Scientist: The target is a ribosomal RNA methyltransferase FtsJ domain-containing protein from a Clostridiales bacterium.

Target sequence: MTDIVALVKPQFEAGKGNVGKNGIVKDKKMHISILNKVYNYFIDNSLYINDITYSPITGGDGNIEYLIHVRKNKNINFEKNFNDKIKKTTYEAFDSLN

Starting antibody Fv, with heavy (H:) and light (L:) chains each numbered sequentially: VH: QVQLQESGPGLVKPSETLSLTCTVSGGFGDDDDYDWGWIRQPPGKGLEWIGSIYFFETTYYNPSLKSRVTISVDTSKNQFSLKMNSMTAADTAVYYCARLRDYFEPKTDFGISHYFDYWGQGTLVTVSS VL: QSALTQPPSVSGAPGQRVAISCTGSSANVLEGNLVHWYQQLPRTAPKLLIYGGKKRPSGVPDRFSGSQSGTSASLVITGLQPEDEADYFCQSTESNTNGQVFGTGTKVTVL

Computed backbone of the complex, before any changes:
């Protein structure tokens, strides 16, 4: 049984031109977009996100980072509303870590 | 200020495909990150959610309609669209497009909920021979 | 098939208080997700009245209030006015499908 815990660093996933001085709302939407792309990346490799949370501390540059649990088997509950699970995690991270 | 306007045919023959477009002005280009929905209301009856499309193009559909509904977005025209196949008389309704917003309550166990803050004026679609 | 049930009608005289219930048929609605309310005046599109269980958008009078507990939510109109005569719908998100569910609707009549 495959169990992977991966750290997602949105600043490195976004590319250089997309990390900027934009407002907090735009930063949340960028994080949500990146996490959706990561979700699809794992699907393309026959792997499935089982759960997601945010890292309780920011990275060295103050960036919010995420932890994902990835498995070979689908989590039906995550798959049914994965979009809102990603959104909720992002909103909670920005609310808690400023 | 955001405005939404439905356009499309007012009359559709049974078994044919309904095609509606919602044109958004005043708010579509602001970050291009809003989500959108279609809702219908048969004459004299309640509101029925048809489906929604999120800014990263994930779609969710009413399970009772899912097999015959497609929602798409064209950001270059500030538009999103509804196609519904195999129309019957039971599909006669006023069709609304609307903007979808997330609601998040910090420090609670509530999930993300979604609400429609701006609505088009609606367009009547009649399915008749 | 609506998972949200409302009384078909309520009525009150001008100045009175009316309440509209919105009851979820399962824990996947209302217990896990906040409710929103819409007012539909005759021959018009619905208009957002309450979101997030109790918040009022700009321009909505404070005589409209919402509350939510368990599988039940309520919209209260105090100081009922003739212009409040309309249909009212609750709406929430069903967590198993991420679908939007509208309540059955309530006609408010001002006597």
């Amino acid at each position: 049984m495959t169990d992977i815990v991966a750290l997602v660093k949105p600043q490195f996933e976004a590319g250089k031109g997309n990390v900027g001085k934009n407002g907090i709302v735009k930063d949340k939407k960028m994080h949500i977009s990146i996490l959706n792309k990561v979700y699809n990346y794992f699907i393309d490799n026959s792997l499935y996100i089982n759960d997601i949370t945010y890292s309780p501390i920011t990275g060295g540059d103050g960036n919010i980072e995420y932890l994902i649990h990835v498995r070979k088997n689908k989590n039906i509950n995550f798959e049914k509303n994965f979009n809102d699970k990603i959104k909720k995690t992002t909103y909670e991270a920005f609310d808690s870590l400023n | 200020q955001v405005q939404l306007q439905e356009s499309g045919p007012g009359l559709v023959k049974p078994s044919e495909t309904l095609s509606l477009t919602c044109t958004v002005s005043g708010g579509f280009g602001d970050d291009d990150d809003y989500d959108w929905g279609w809702i219908r209301q048969p004459p004299g009856k309640g509101l029925e959610w048809i489906g929604s499309i999120y800014f990263f193009e994930t779609t969710y559909y009413n399970p009772s309609l899912k097999s015959r509904v497609t929602i798409s977005v064209d950001t270059s025209k500030n538009q999103f669209s509804l196609k519904m196949n195999s129309m019957t008389a039971a599909d006669t309704a006023v069709y609304y497009c609307a903007r979808l917003r997330d609601y998040f309550e910090p420090k609670t166990d509530f999930g993300i909920s979604h609400y429609f803050d701006y609505w088009g004026q609606g367009t009547l679609v009649t399915v008749s021979s | 098939q609506s998972a949200l049930t409302q009384p078909p009608s309520v009525s009150g005289a001008p100045g009175q208080r009316v309440a509209i219930s919105c009851t979820g048929s399962s824990a996947n609605v209302l217990e896990g997700n906040l409710v929103h309310w819409y007012q539909q005046l005759p021959r018009t599109a619905p208009k957002l009245l309450i979101y997030g269980g109790k918040k009022r958008p700009s321009g909505v009078p404070d005589r409209f209030s919402g509350s939510q507990s368990g599988t039940s939510a309520s919209l209260v109109i105090t100081g009922l006015q003739p212009e409040d005569e309309a249909d009212y719908f609750c709406q929430s998100t069903e967590s198993n499908t991420n679908g939007q569910v509208f309540g059955t609707g309530t006609k408010v009549t001002v006597l």

Colleague: All structures and binding changes here come from prediction, not from lab measurement.

Scientist: In CDR-H3, H:His114 packs against the target's Asp84 and hydrogen-bonds to it. I'd welcome your opinion on whether H:H114I pushes affinity up or down.

Colleague: Down, by prediction, so histidine stays. No reliable bound arrangement emerges. Isoleucine cannot hydrogen-bond through its side chain, which probably leaves Asp84 short of a partner.

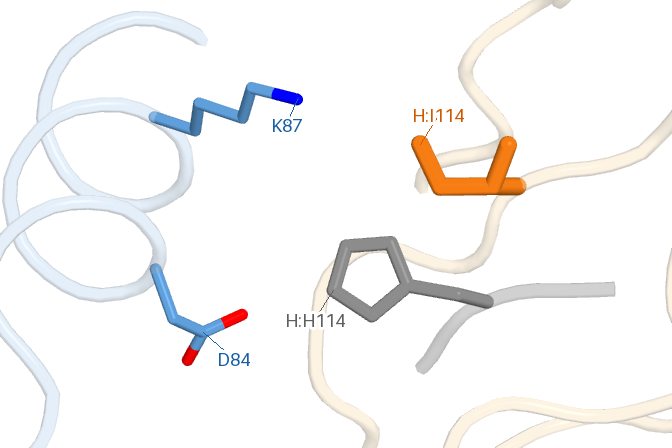
H:H114I near Asp84 and Lys87, with the old side chain gray, the new one orange and target residues blue. The close-ups each come from a single predicted structure, whose polar contacts are dashed; some don't hold up in repeat predictions, and the text doesn't count them.

Scientist: H:Asp35, in CDR-H1, forms a salt bridge with Lys87 on a target helix. Up, down, or flat: binding after H:D35W?

Colleague: Far down, in the prediction, and we keep aspartate. The model cannot place the antibody with confidence. Tryptophan likely fails by removing the lysine's counter-charge while adding bulk.

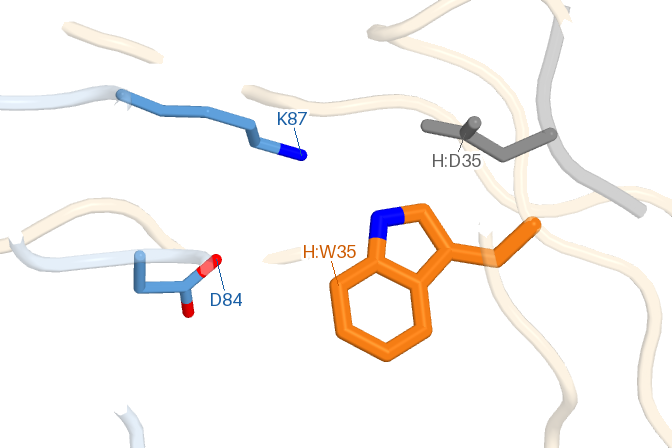
H:D35W with the target's Asp84 and Lys87.

Scientist: H:Gly111, in CDR-H3, only grazes the target's Lys88. Does H:G111E disrupt association?

Colleague: No, predicted association is promoted, and this becomes the best design so far. Glutamate forms a salt bridge with Lys88, which plausibly outweighs the loss of a backbone hydrogen bond from L:Ser95 to Asn81.

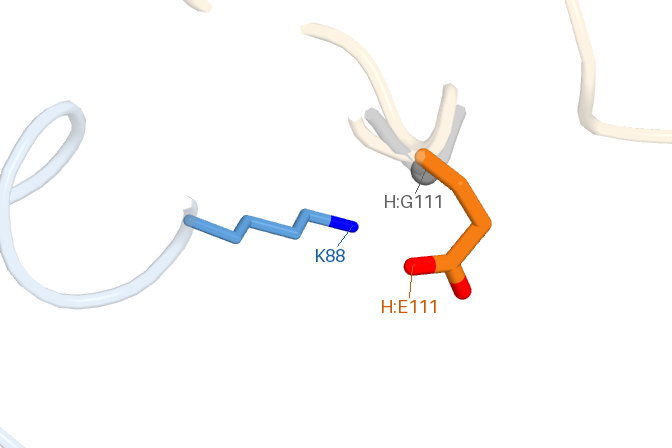
H:G111E with the target's Lys88.

Scientist: H:Phe56, in CDR-H2, lies against the target's Ile32, Ser33, Asn36 and Asn83. Would H:F56T hurt how the binder sticks?

Colleague: No, it should help, by prediction, and it joins H:G111E in the best design so far. Threonine packs only on Asn36. That mostly polar patch may suit a small polar residue better than a large ring, despite the lost packing.

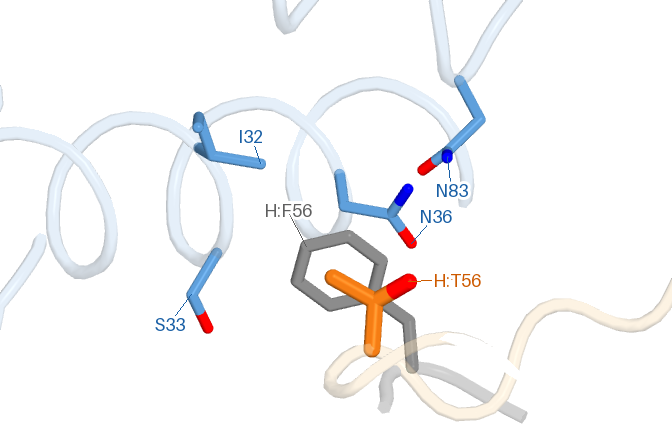
H:F56T with the target's Ile32, Ser33, Asn36 and Asn83.

Scientist: H:Asp102, in CDR-H3, packs on the target's Lys87 and Tyr91, with a salt bridge to the first and a hydrogen bond to the second. How would you characterise the impact of H:D102W on the bound state?

Colleague: The modelled bound state is greatly destabilised, so aspartate stays. Tryptophan keeps the packing but neither polar bond, and the salt bridge from H:Lys107 to Asp95 also goes. New hydrogen bonds elsewhere apparently cannot replace what the carboxylate supplies.

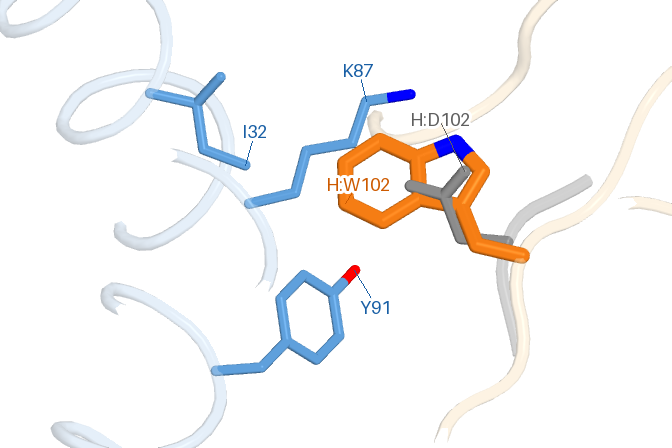
H:D102W with the target's Ile32, Lys87 and Tyr91.

Scientist: Back to H:His114 and its hydrogen bond to Asp84. How would H:H114K change engagement with the target?

Colleague: It sharply weakens predicted engagement, and we drop it. Lysine forms a salt bridge with Asp84 but also sits close to the positive Lys87. Histidine probably works because it can bond to the acid without carrying a full charge.

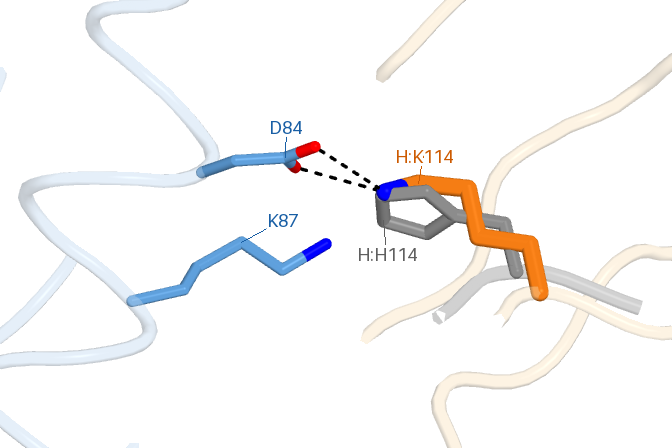
H:H114K with the target's Asp84 and Lys87.

Scientist: H:Tyr60, in CDR-H2, rests on the target's Asn83. In your view, does H:Y60W push affinity up or down?

Colleague: Down, the model says, so tyrosine remains. Tryptophan still rests on Asn83, while H:Phe55 shifts from Ile32 to Ser33. The larger ring may nudge the loop off a useful hydrophobic contact.

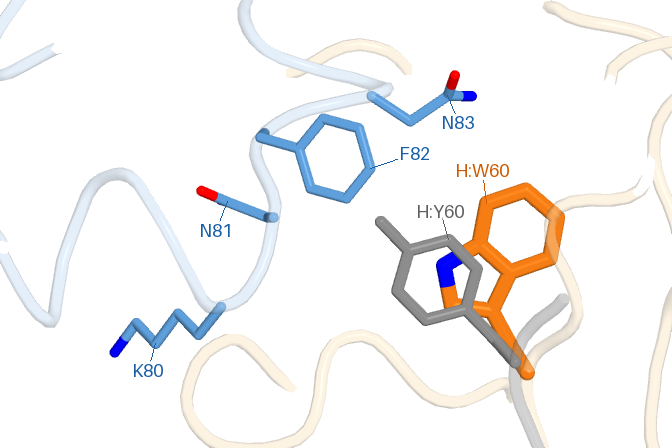
H:Y60W with the target's Lys80, Asn81, Phe82 and Asn83.

Scientist: H:Asp109, in CDR-H3, has a backbone hydrogen bond with the target's Lys88. Up, down, or flat after H:D109E?

Colleague: Flat, as predicted, so it isn't adopted. The backbone bond and the charge both persist, and the extra length seems to add nothing.

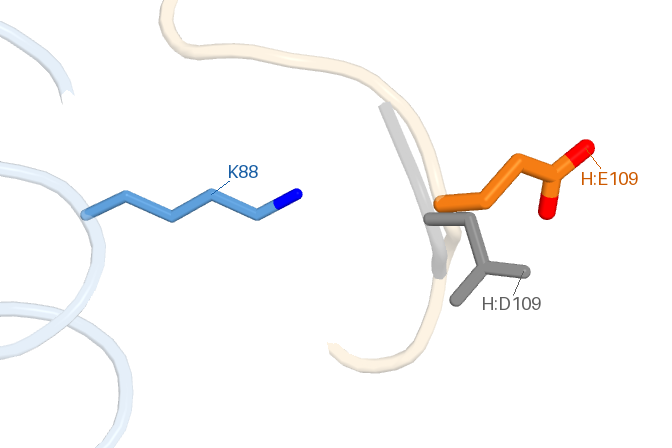
H:D109E with the target's Lys88.

Scientist: Returning to H:Tyr60 against Asn83, does H:Y60F disrupt association?

Colleague: No, computed association is about the same, and we retain tyrosine. Phenylalanine packs on Asn83 too, and H:Tyr54 gains a hydrogen bond to Asp84. In this design, ring size seems to matter more than the hydroxyl.

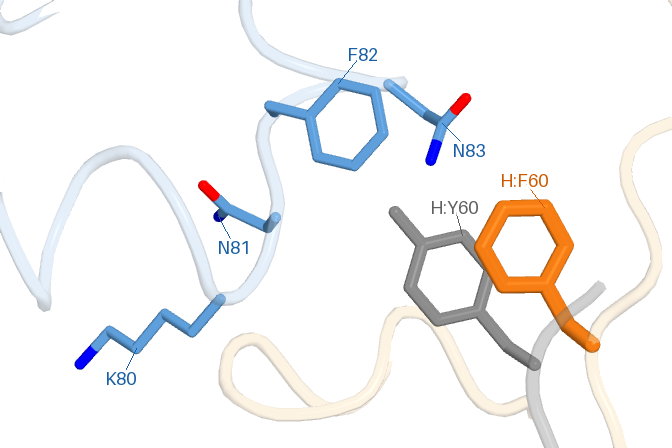
H:Y60F with the target's Lys80, Asn81, Phe82 and Asn83.

Scientist: H:Phe110, in CDR-H3, also has a backbone hydrogen bond with Lys88. Would H:F110L hurt binding?

Colleague: No, the prediction shows no real effect, and we pass on it. Leucine preserves that bond, which needs no ring. H:Phe104 slips off Asp95 and H:Ile112 off Lys87, at little apparent cost.

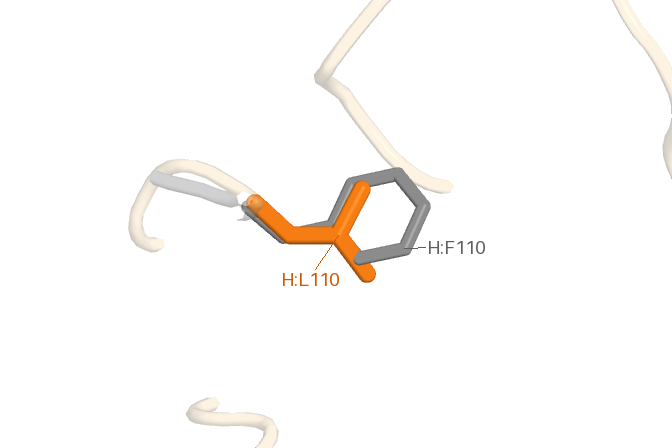
A close-up of H:F110L.

Scientist: With that same backbone contact in mind, what does H:F110W do to the bound state?

Colleague: The modelled bound state is essentially unaltered, so phenylalanine stays. The bond to Lys88 survives, and the larger ring finds no new partner.

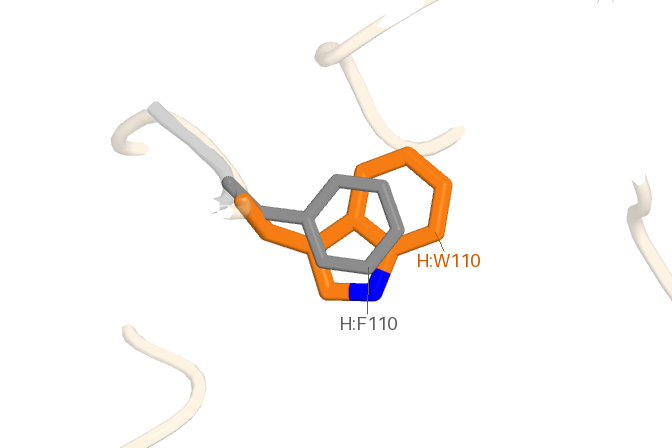
A close-up of H:F110W.

Scientist: Consider H:Asp109 again, with its backbone bond to Lys88. How would H:D109N change engagement?

Colleague: It strengthens predicted engagement and enters the best design so far. Asparagine only brushes Lys88, but H:Tyr60 gains a hydrogen bond to the Asn83 backbone, L:Asn98 bonds to Asn81, and H:Ile112 packs on Asp84. H:Phe104 leaves Asp95. Since glutamate makes no difference, removing the charge may let the interface settle differently, though the local contact doesn't explain the gain.

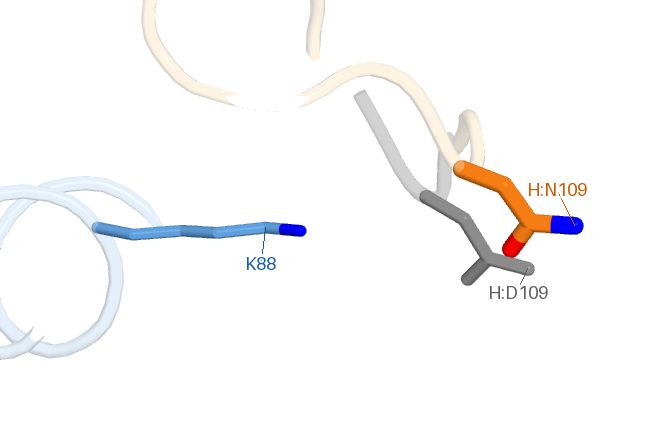
H:D109N with the target's Lys88.

Scientist: H:Asp31, in CDR-H1, starts out salt-bridged to the target's Lys26 but now hardly reaches it. Would you expect H:D31W to push affinity up or down?

Colleague: Down, by prediction, so we keep aspartate. Tryptophan finds no lasting contact. Other hydrogen bonds appear, but those from H:Tyr60 to Asn83 and L:Asn98 to Asn81 vanish, suggesting a less favorable fit overall.

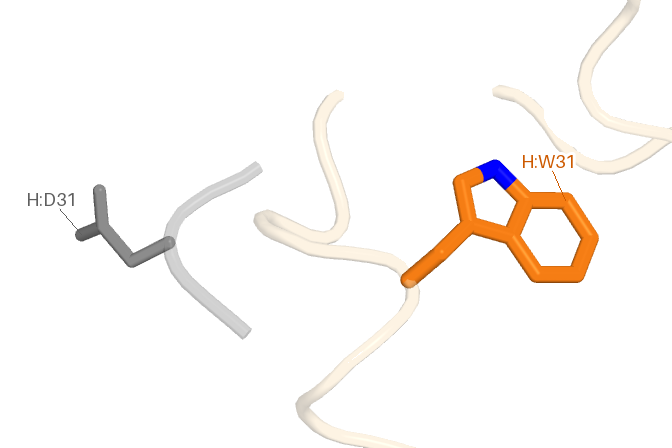
H:D31W, with the old binder laid onto the new pose.

Scientist: H:Phe55, in CDR-H2, packs on the target's Lys29 and Ile32. Up, down, or flat after H:F55L?

Colleague: Steeply down in the model, and phenylalanine stays. Leucine has no stable hold on the target, and H:Tyr60 and L:Asn98 lose hydrogen bonds. The ring's reach is probably needed to cover Ile32 and the hydrocarbon stretch of Lys29.

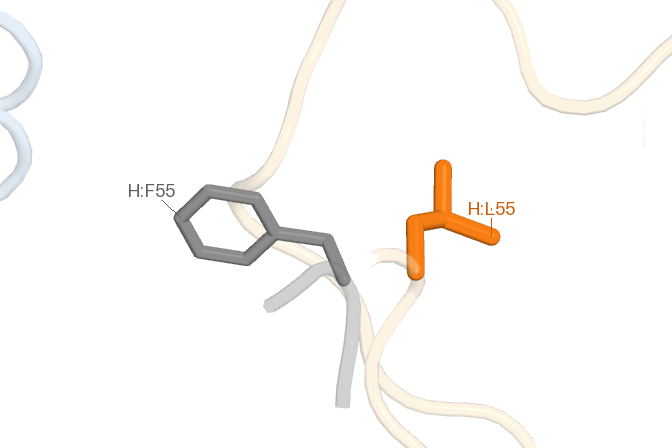
H:F55L, with the old binder laid onto the new pose.

Scientist: L:Ser95, in CDR-L3, now just skims Asn81 in a target loop. Does L:S95Y disrupt association?

Colleague: No, predicted association is unaffected, and serine remains. Tyrosine makes no persistent contact, so this position seems to contribute little.

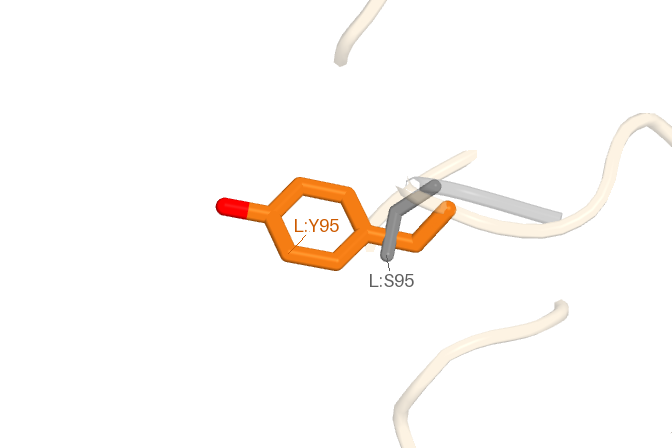
A close-up of L:S95Y.

Scientist: Its neighbour L:Asn96 lightly touches the target's Lys80 and Asn81. Would L:N96S hurt binding?

Colleague: Yes, it's predicted to hurt, so we keep asparagine. Serine grazes only Lys80, and both H:Tyr60's packing and L:Asn98's hydrogen bond to Asn81 disappear. The asparagine may help position those residues.

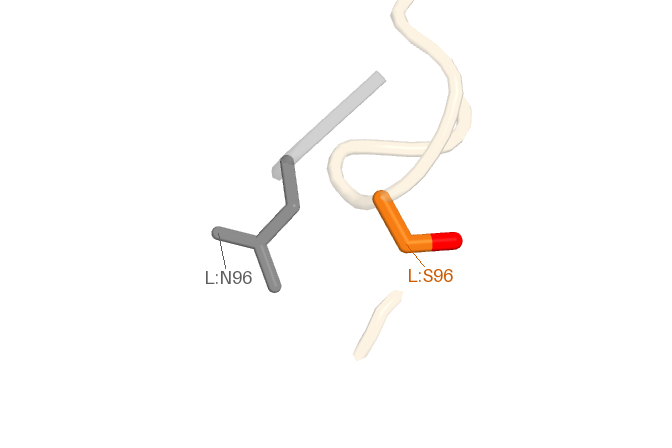
A close-up of L:N96S.

Scientist: H:Tyr34, in CDR-H1, makes marginal contact with the target's Lys29. How does H:Y34L affect the bound state?

Colleague: The computed bound state is much the same, and tyrosine stays. Leucine loses that faint contact, which was probably worth little.

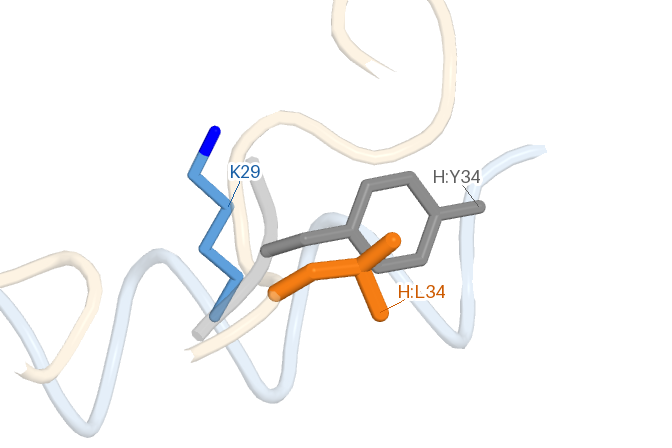
H:Y34L with the target's Lys29.

Scientist: H:Phe110 still has its backbone bond to Lys88. How would H:F110E change engagement?

Colleague: It leaves predicted engagement about unchanged, so it isn't carried forward. Glutamate scarcely meets Lys88 and forms no salt bridge, while H:Phe104 picks up packing there. Unlike position 111, this one seems poorly placed to use an acid.

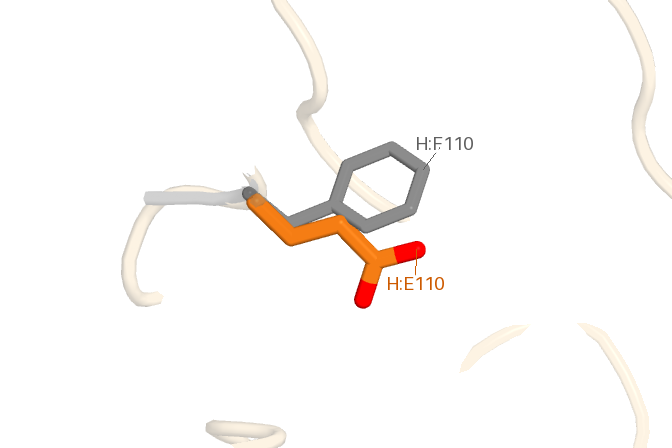
A close-up of H:F110E.

Scientist: Which design comes out best overall?

Colleague: The one from round 12, combining H:G111E, H:F56T and H:D109N. Its interface is modelled with confidence, and it is predicted to bind far better than the start.

Its sequence: VH: QVQLQESGPGLVKPSETLSLTCTVSGGFGDDDDYDWGWIRQPPGKGLEWIGSIYFTETTYYNPSLKSRVTISVDTSKNQFSLKMNSMTAADTAVYYCARLRDYFEPKTNFEISHYFDYWGQGTLVTVSS VL: QSALTQPPSVSGAPGQRVAISCTGSSANVLEGNLVHWYQQLPRTAPKLLIYGGKKRPSGVPDRFSGSQSGTSASLVITGLQPEDEADYFCQSTESNTNGQVFGTGTKVTVL

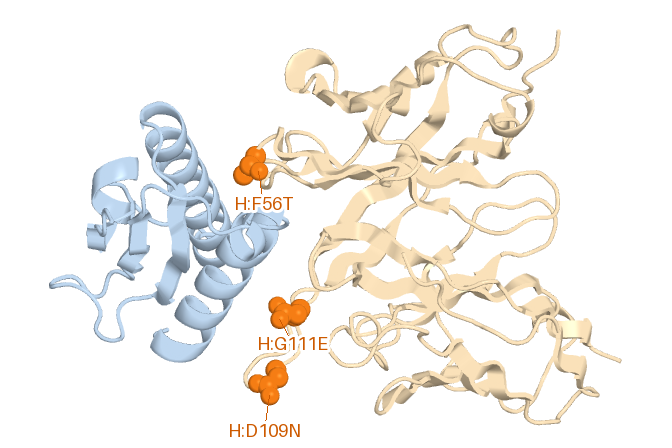
The final complex, with the target pale blue, the binder pale orange and side chains that differ from the start as orange spheres.

Scientist: So what does this target want from a binder?

Colleague: The predictions favor acids matched to its helical lysines: H:Asp35 and H:Asp102 at Lys87, and H:Glu111 at Lys88. For Asp84 they favor H:His114, a hydrogen-bonding partner that need not bring positive charge near Lys87. H:Phe104 and H:Ile112 pack around Tyr91, and H:Lys107 pairs with Asp95, though these were never varied.

On the other helix, they favor an aromatic H:Phe55 over Lys29 and Ile32, with a small polar H:Thr56 at Asn36. Around Asn81 and Asn83, they favor a single ring at H:60, and keeping L:Asn96 near the hydrogen-bonding L:Asn98. Neutral asparagine beats either acid at H:109, while H:34, H:110 and L:95 tolerate the replacements tried.

The predictions argue against tryptophan at H:31, H:35, H:60 or H:102, leucine at H:55, and any salt bridge that brings like charges together as it forms.